Fitting a minibinder to UPF0102 protein CO149_00475

We start with a 63-residue minibinder set against UPF0102 protein CO149_00475, from Nitrospirota.

The target: MTTPSQQFGRSAEELAEEWLRKKGYRILERNLRVGRGELDLIAQHHDTLVFIEVKGRRTNQFGGAPYAIDARKKRQIIKLASSYLAQHGLSNQFCRFDVILIAGTTQGSPKLTHLEQAFEVSSSDWQW

The starting design: MTLIEKLKEIQKKYKKASPSELSSYQLMFLTVVHMLKKENPDIKKMTVKFDEKKKTLTLTIER

In silico complex, binder last:
């Protein structure tokens, strides 16, 4: 039994990976489960480790709806990122959080927008 | 270098960080806190606060 994302041609994550590789990124992790959450893509670009959230839409409707990531999702991604970094001993690594938007994934000519440094660590309280 | 010494080093660098570096130092601090939790599983709660106005990073531990 295949997942719903496997029933569409090329998934948004696959398109994002190909685009990133063409831009000189080296993919380190894809769809990595960290506890109860997931990190979509982790890539190295020059001296920066990049955590990439991939958002796909079946049609070309990004123009009508904002691509904003809510604060709860940002906190989740940041906490998962710090856990990944700790597990790999990467305590001195400069990092960046990106978003890749892919519109029209079912229309044969998807459009890709890469938002570098789409968000940053916030000044919220963090608990463990 | 101990994990506590790493936290203090990050705090010192954060004081001098440019606006573009703040987020990375904050993440470095969180990363070392994760390492500290792993080495000390008996800790009940750790709270981290960032104060970008004062340029401080604070860790509070409850055992």
């Amino acid at each position: 039994m295949t997942t719903p994302s496997q029933q569409f041609g090329r998934s948004a994550e696959e398109l994002a990976e190909e685009w990133l590789r063409k831009k000189g990124y080296r993919i380190l992790e894809r769809n990595l489960r960290v506890g109860r959450g997931e990190l979509d893509l982790i890539a190295q670009h020059h001296d920066t480790l990049v955590f990439i959230e991939v958002k796909g839409r079946r049609t070309n409707q990004f123009g009508g709806a904002p691509y904003a990531i809510d604060a709860r999702k940002k906190r989740q991604i940041i906490k998962l990122a710090s856990s990944y970094l700790a597990q790999h001993g990467l305590s001195n690594q400069f990092c960046r959080f990106d978003v890749i938007l892919i519109a029209g994934t079912t229309q044969g000519s998807p459009k890709l927008t890469h938002l570098e440094q789409a968000f940053e660590v916030s000044s919220s309280d963090w608990q463990w | 270098m101990t994990l506590i010494e790493k936290l203090k080093e990050i705090q010192k660098k954060y004081k001098k960080a440019s606006p573009s570096e703040l987020s990375s130092y904050q993440l470095m601090f969180l990363t070392v806190v994760h390492m500290l939790k792993k080495e000390n599983p008996d800790i009940k709660k750790m709270t981290v606060k960032f104060d970008e106005k004062k340029k401080t990073l604070t860790l509070t531990i409850e055992r």

The binder's second helix lies across a target surface that includes L85, A86, F94, F97, V121, W126 and W128. Beside it, the binder's first strand pairs with the target's tail, M46 and V48 making backbone hydrogen bonds to W128 and W126. Throughout, residues numbered up to 63 are the binder's, and higher numbers are the target's. Every structure and outcome here is computed, and none has been tested by experiment.

1. We begin with S23→N and K49→V. S23 rests against target E120 and hydrogen-bonds to the V121 backbone, while K49 lies along D125. The variant scores below the starting design, which we keep. Asparagine preserves both contacts, but valine only grazes D125. Losing a positive charge beside that aspartate may be the cost.

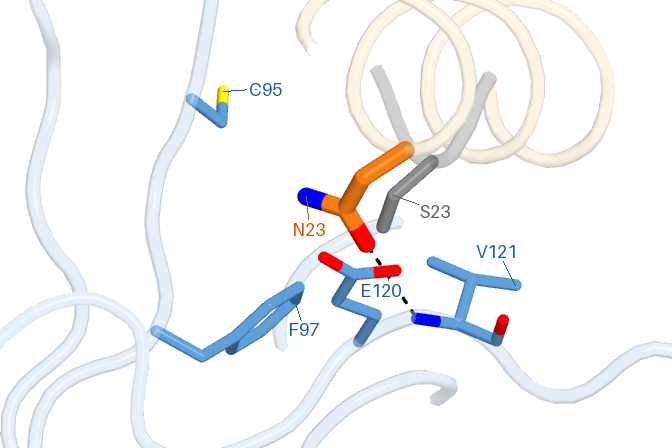
S23→N near target E120 and V121, with the old side chain gray, the new one orange and target residues blue. These views use one predicted model apiece and draw its polar contacts as dashes; some don't hold up in repeat predictions, and the text doesn't count them.

2. Next come K6→R, T31→V and H34→L. K6 brushes S91, and T31 contacts L85, A86 and S91. H34 hydrogen-bonds to S82 and W128 and also touches S83 and A86. This version comes out ahead in the prediction, and all three edits carry forward. V31 adds S82, L34 retains S82 and W128 without the hydrogen bonds, and R6 stays peripheral. Nonpolar side chains probably suit this largely hydrophobic patch, though no single edit can be credited.

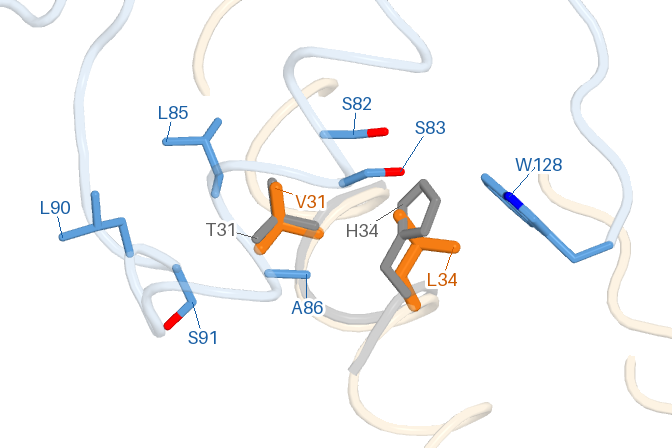
T31→V and H34→L beside target S82, L85, A86 and W128.

3. Now take V32→N, M35→K and F50→W. V32 skims S91, M35 covers A86 and G89, and F50 leans on V121 and W126. The result scores far below the best design so far. N32 and W50 gain hydrogen bonds to the S91 and S122 backbones, but K35 makes only glancing contact. Perhaps the new bonds cannot repay methionine's lost packing.

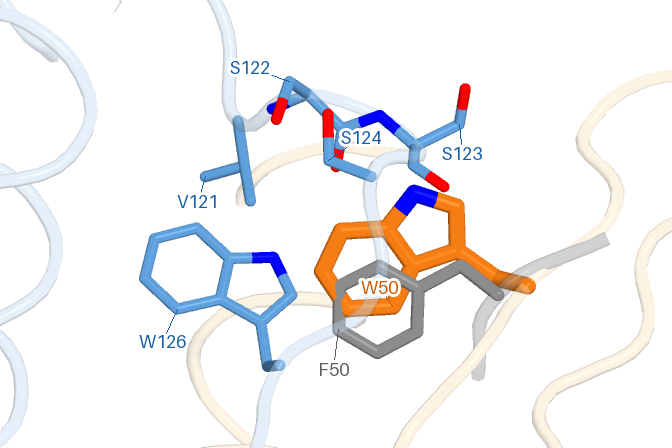
F50→W alongside target V121, S122, S123 and W126.

4. This trial combines R6→F, Q26→F and L34→I. R6 lightly touches S91 and N92, Q26 meets V121, and L34 sits against S82 and W128. The set is computed to be strongly unfavorable. No reliable binding arrangement emerges, so contacts cannot tell us which edit is responsible.

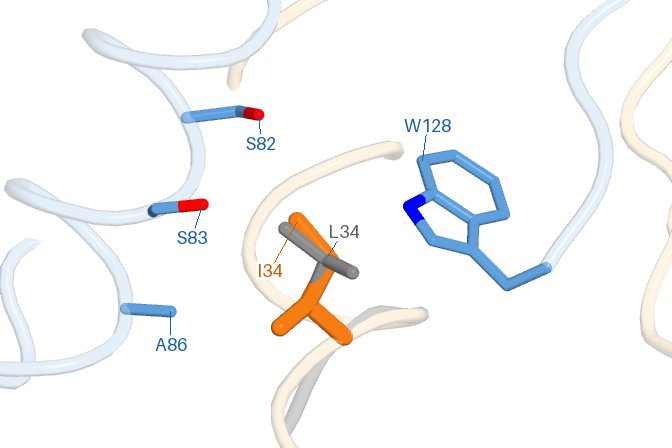
L34→I, overlaid on the earlier pose, near target S82, A86 and W128.

5. Here we have R6→N, M28→E and K49→G. R6 sits near S91 and N92, M28 spans N92 to F94, and K49 forms a salt bridge with D125. The variant is expected to be a much weaker binder, and its placement is uncertain. Glycine cannot make that salt bridge and may loosen the strand, but this is conjecture.

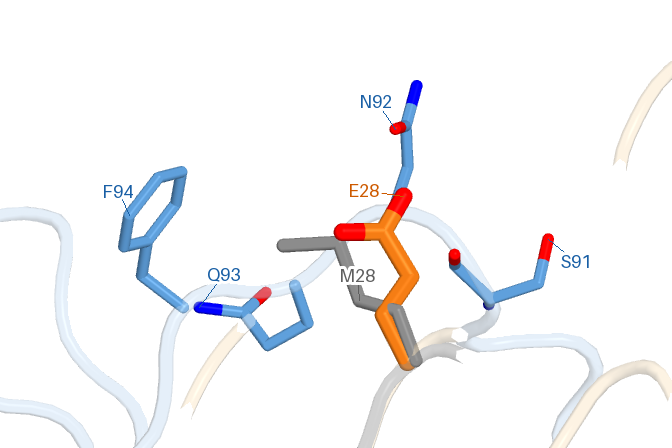
M28→E, overlaid on the earlier pose, beside target S91 to F94.

6. Consider S24→H with Q26→L. S24 touches F94 and hydrogen-bonds to the C95 backbone, and Q26 rests on V121. The pair scores above the best design so far and is carried forward. H24 keeps F94 but gives up the hydrogen bond, while L26 reaches both V121 and S122. E21, Y25 and M28 leave F94. A ring against phenylalanine and a leucine against valine are both plausible sources of the gain.

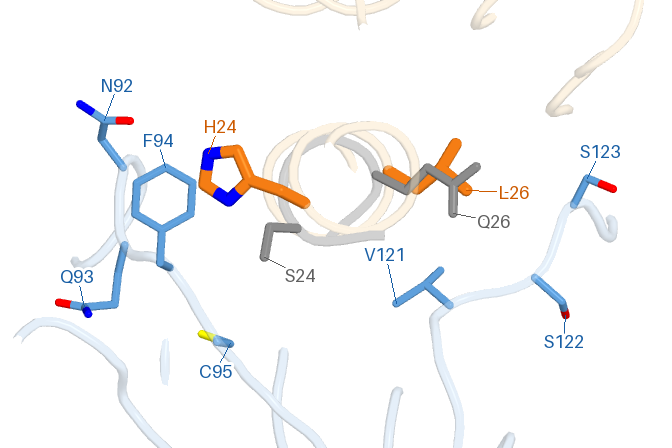
S24→H and Q26→L with target F94, C95, V121 and S122.

7. The next edits are L27→I and V48→L. L27 nestles among L85, C95, F97 and V121, while V48 pairs with the W126 backbone and touches W128. The design falls far behind in the prediction. L48 keeps valine's contacts, but I27 loses L85. Isoleucine branches closer to the backbone and may fill this pocket less well, although L48 could share the blame.

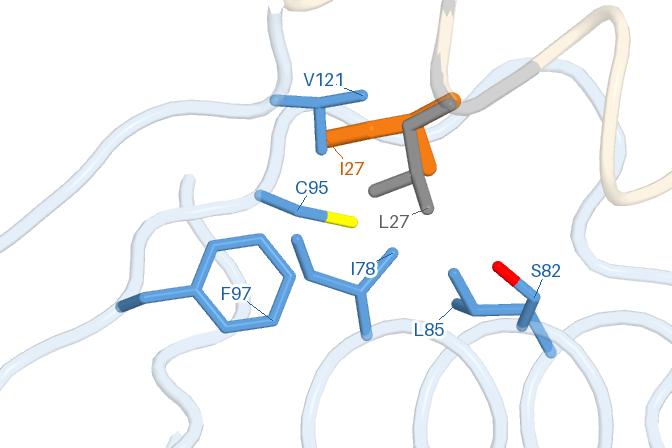
L27→I among target L85, C95, F97 and V121.

8. S23→L comes alone, at the serine that touches E120 and bonds to the V121 backbone. It is computed to be highly unfavorable. Leucine reaches I78, F97 and V121 but cannot make the side-chain hydrogen bond, and both L26 and L27 lose V121. The site seems to need a small polar residue, which also fits the milder setback with asparagine.

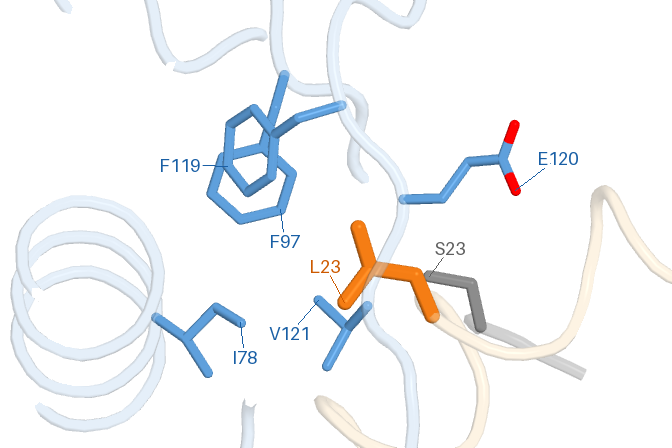
S23→L near target I78, F97, E120 and V121.

9. Now come L26→G, L30→R and V31→T. L26 covers V121 and S122, L30 lies against W126 and W128, and V31 meets S82, L85, A86 and S91. Together they score well below the best design so far. G26 hardly reaches V121, and T31 keeps only L85 and A86. R30 retains the tryptophans and adds K79 and a hydrogen bond to S82, but L34 loses its contacts. The likely problem is a thinner, more polar helix face.

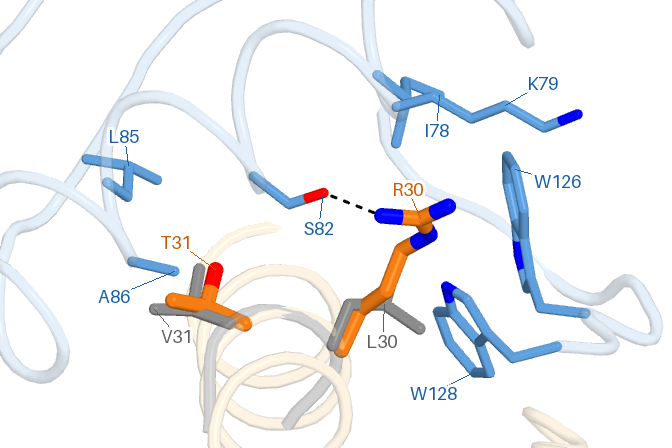
L30→R and V31→T with target K79, S82, L85, W126 and W128.

10. We turn to L30→V, V31→E and K44→R. L30 contacts both tryptophans, V31 sits over L85 and A86, and K44 grazes W128. We get what is expected to be a far weaker binder, with no dependable pose. Burying glutamate against nonpolar residues could be costly, but there are no contacts to confirm it.

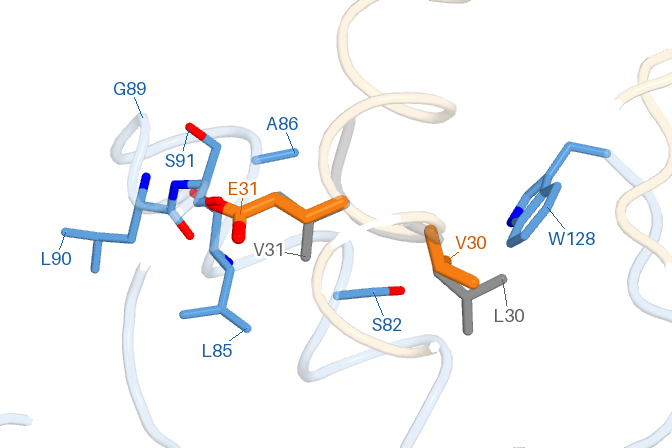
V31→E and L30→V, overlaid on the earlier pose, near target L85, A86 and W128.

11. M28→S shortens a side chain that runs along S91, N92 and Q93. The prediction is essentially unchanged, and methionine stays. Serine trades that packing for a hydrogen bond to the S91 backbone, suggesting that this loop accepts either kind of contact.

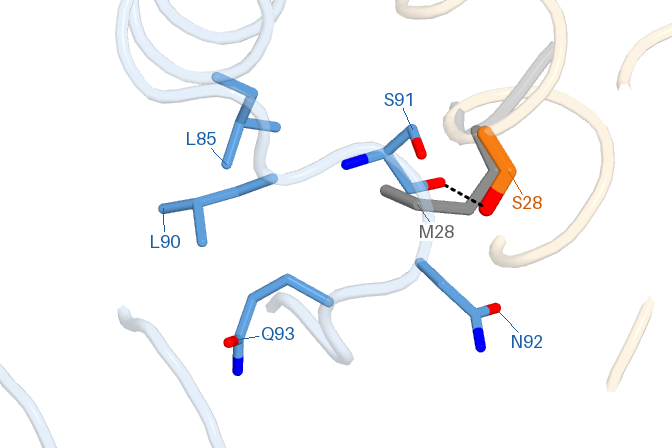
M28→S beside target S91, N92 and Q93.

12. Next are H24→S and M46→F. H24 rests on F94, and M46 pairs with the W128 backbone. The variant comes out behind in the prediction. S24 regains its C95 hydrogen bond, E21, Y25 and M28 return to F94, and F46 adds packing on W128. These added contacts do not explain the decline, though it hints that histidine is useful at 24.

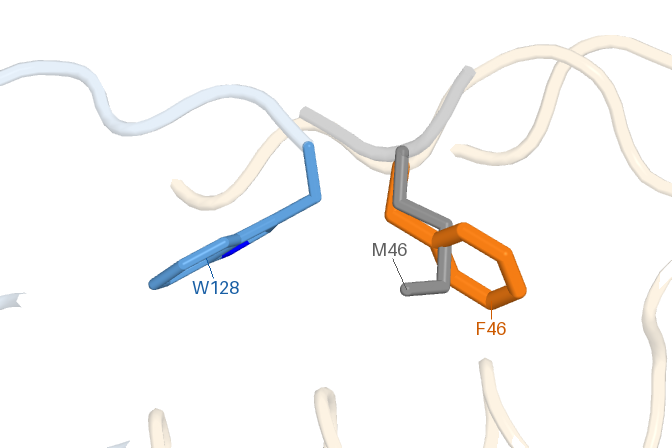
M46→F next to target W128.

13. F50→N replaces a ring that lies against S123 and W126. The edit is computed to be favorable, and we carry it forward. N50 hydrogen-bonds to the S123 backbone, and its own backbone pairs with S124, which it also packs against. The gain probably comes from extending the strand pairing into this serine-rich loop, and here one edit can take the credit.

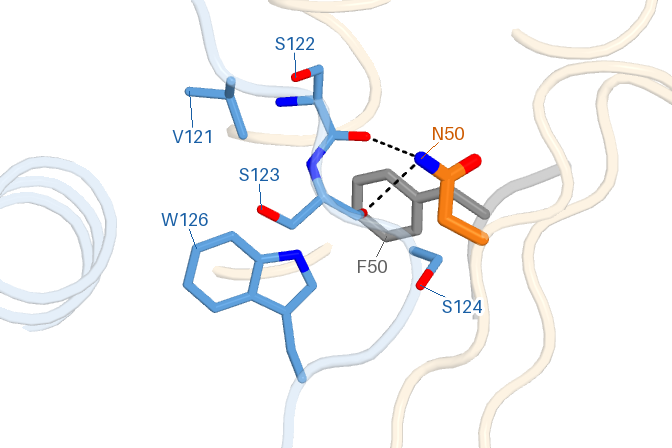
F50→N alongside target S123, S124 and W126.

14. Now we pair H24→F with M28→H. H24 touches F94, and M28 follows S91 to Q93. This scores below the best design so far. F24 still meets F94, while H28 contacts S91 and N92 and bonds to the S91 backbone. Since serine also gave up Q93 without penalty, the contacts offer no clear explanation.

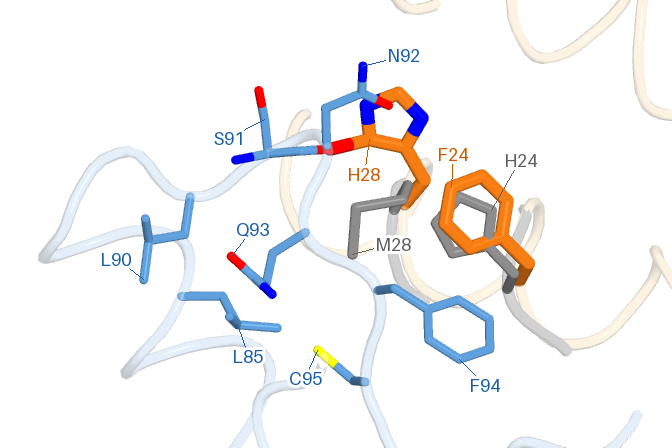
M28→H and H24→F beside target S91, N92 and F94.

15. Take H24→F together with L30→Y. H24 sits on F94, and L30 contacts W126 and W128. The prediction puts this variant far behind. F24 has no lasting contact, Y30 meets I78, V121 and W126 but loses W128, and N50 loses its hydrogen bonds to S123 and S124. The bulkier tyrosine may be shifting the whole binder.

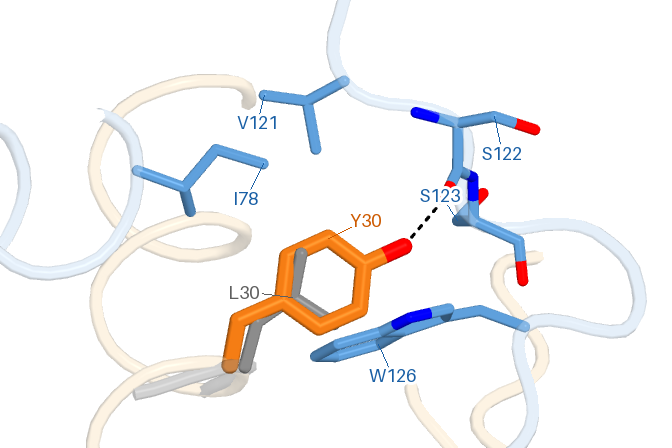
L30→Y, with the old binder overlaid on the new pose, near target I78, V121 and W126.

16. Here the edits are H24→S and K49→T. H24 contacts F94, and K49 lightly touches S124 and D125. The variant is expected to be a much weaker binder. S24 keeps F94 without recovering the C95 bond, T49 only brushes D125, and N50 loses its bond to S123. That lost bond may matter, but the two edits cannot be separated.

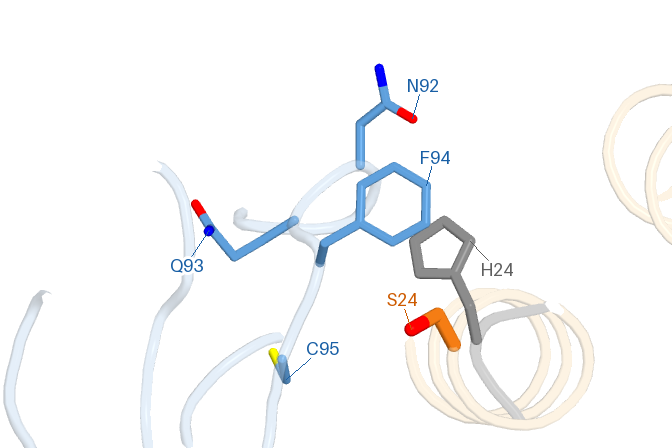
H24→S near target F94 and C95.

The best design overall comes from trial 13 and carries K6→R, S24→H, Q26→L, T31→V, H34→L and F50→N. It scores far above the start, with a confidently predicted interface.

Its sequence: MTLIERLKEIQKKYKKASPSELSHYLLMFLVVVLMLKKENPDIKKMTVKNDEKKKTLTLTIER

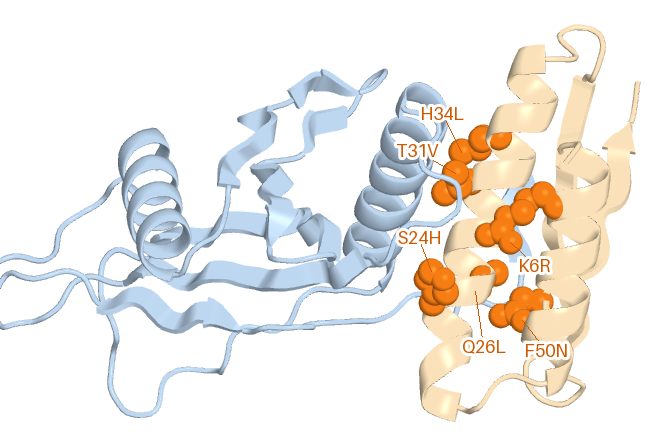
The final complex, with the target pale blue, the binder pale orange and side chains that differ from the start as orange spheres.

So what does this target want? The predictions favor a nonpolar helix face: binder L26 over target V121, L27 in the pocket of L85, C95 and F97, V31 over L85 and A86, and L30 and L34 against the tail's tryptophans. They also favor backbone pairing from binder positions 46, 48 and 50 to target W128, W126 and S124.

The best single-edit evidence is for two small polar residues, S23 and N50, that hydrogen-bond to the target's backbone. Position 28 tolerates methionine or serine. Every variant that gives up H24 or K49 falls behind, though always with other edits present.

The predictions argue against leucine at 23 and, less directly, against charge at 30, 31 or 35, a bulky ring at 30, and isoleucine at 27 or 34. Extra contacts alone do not make a better predicted binder.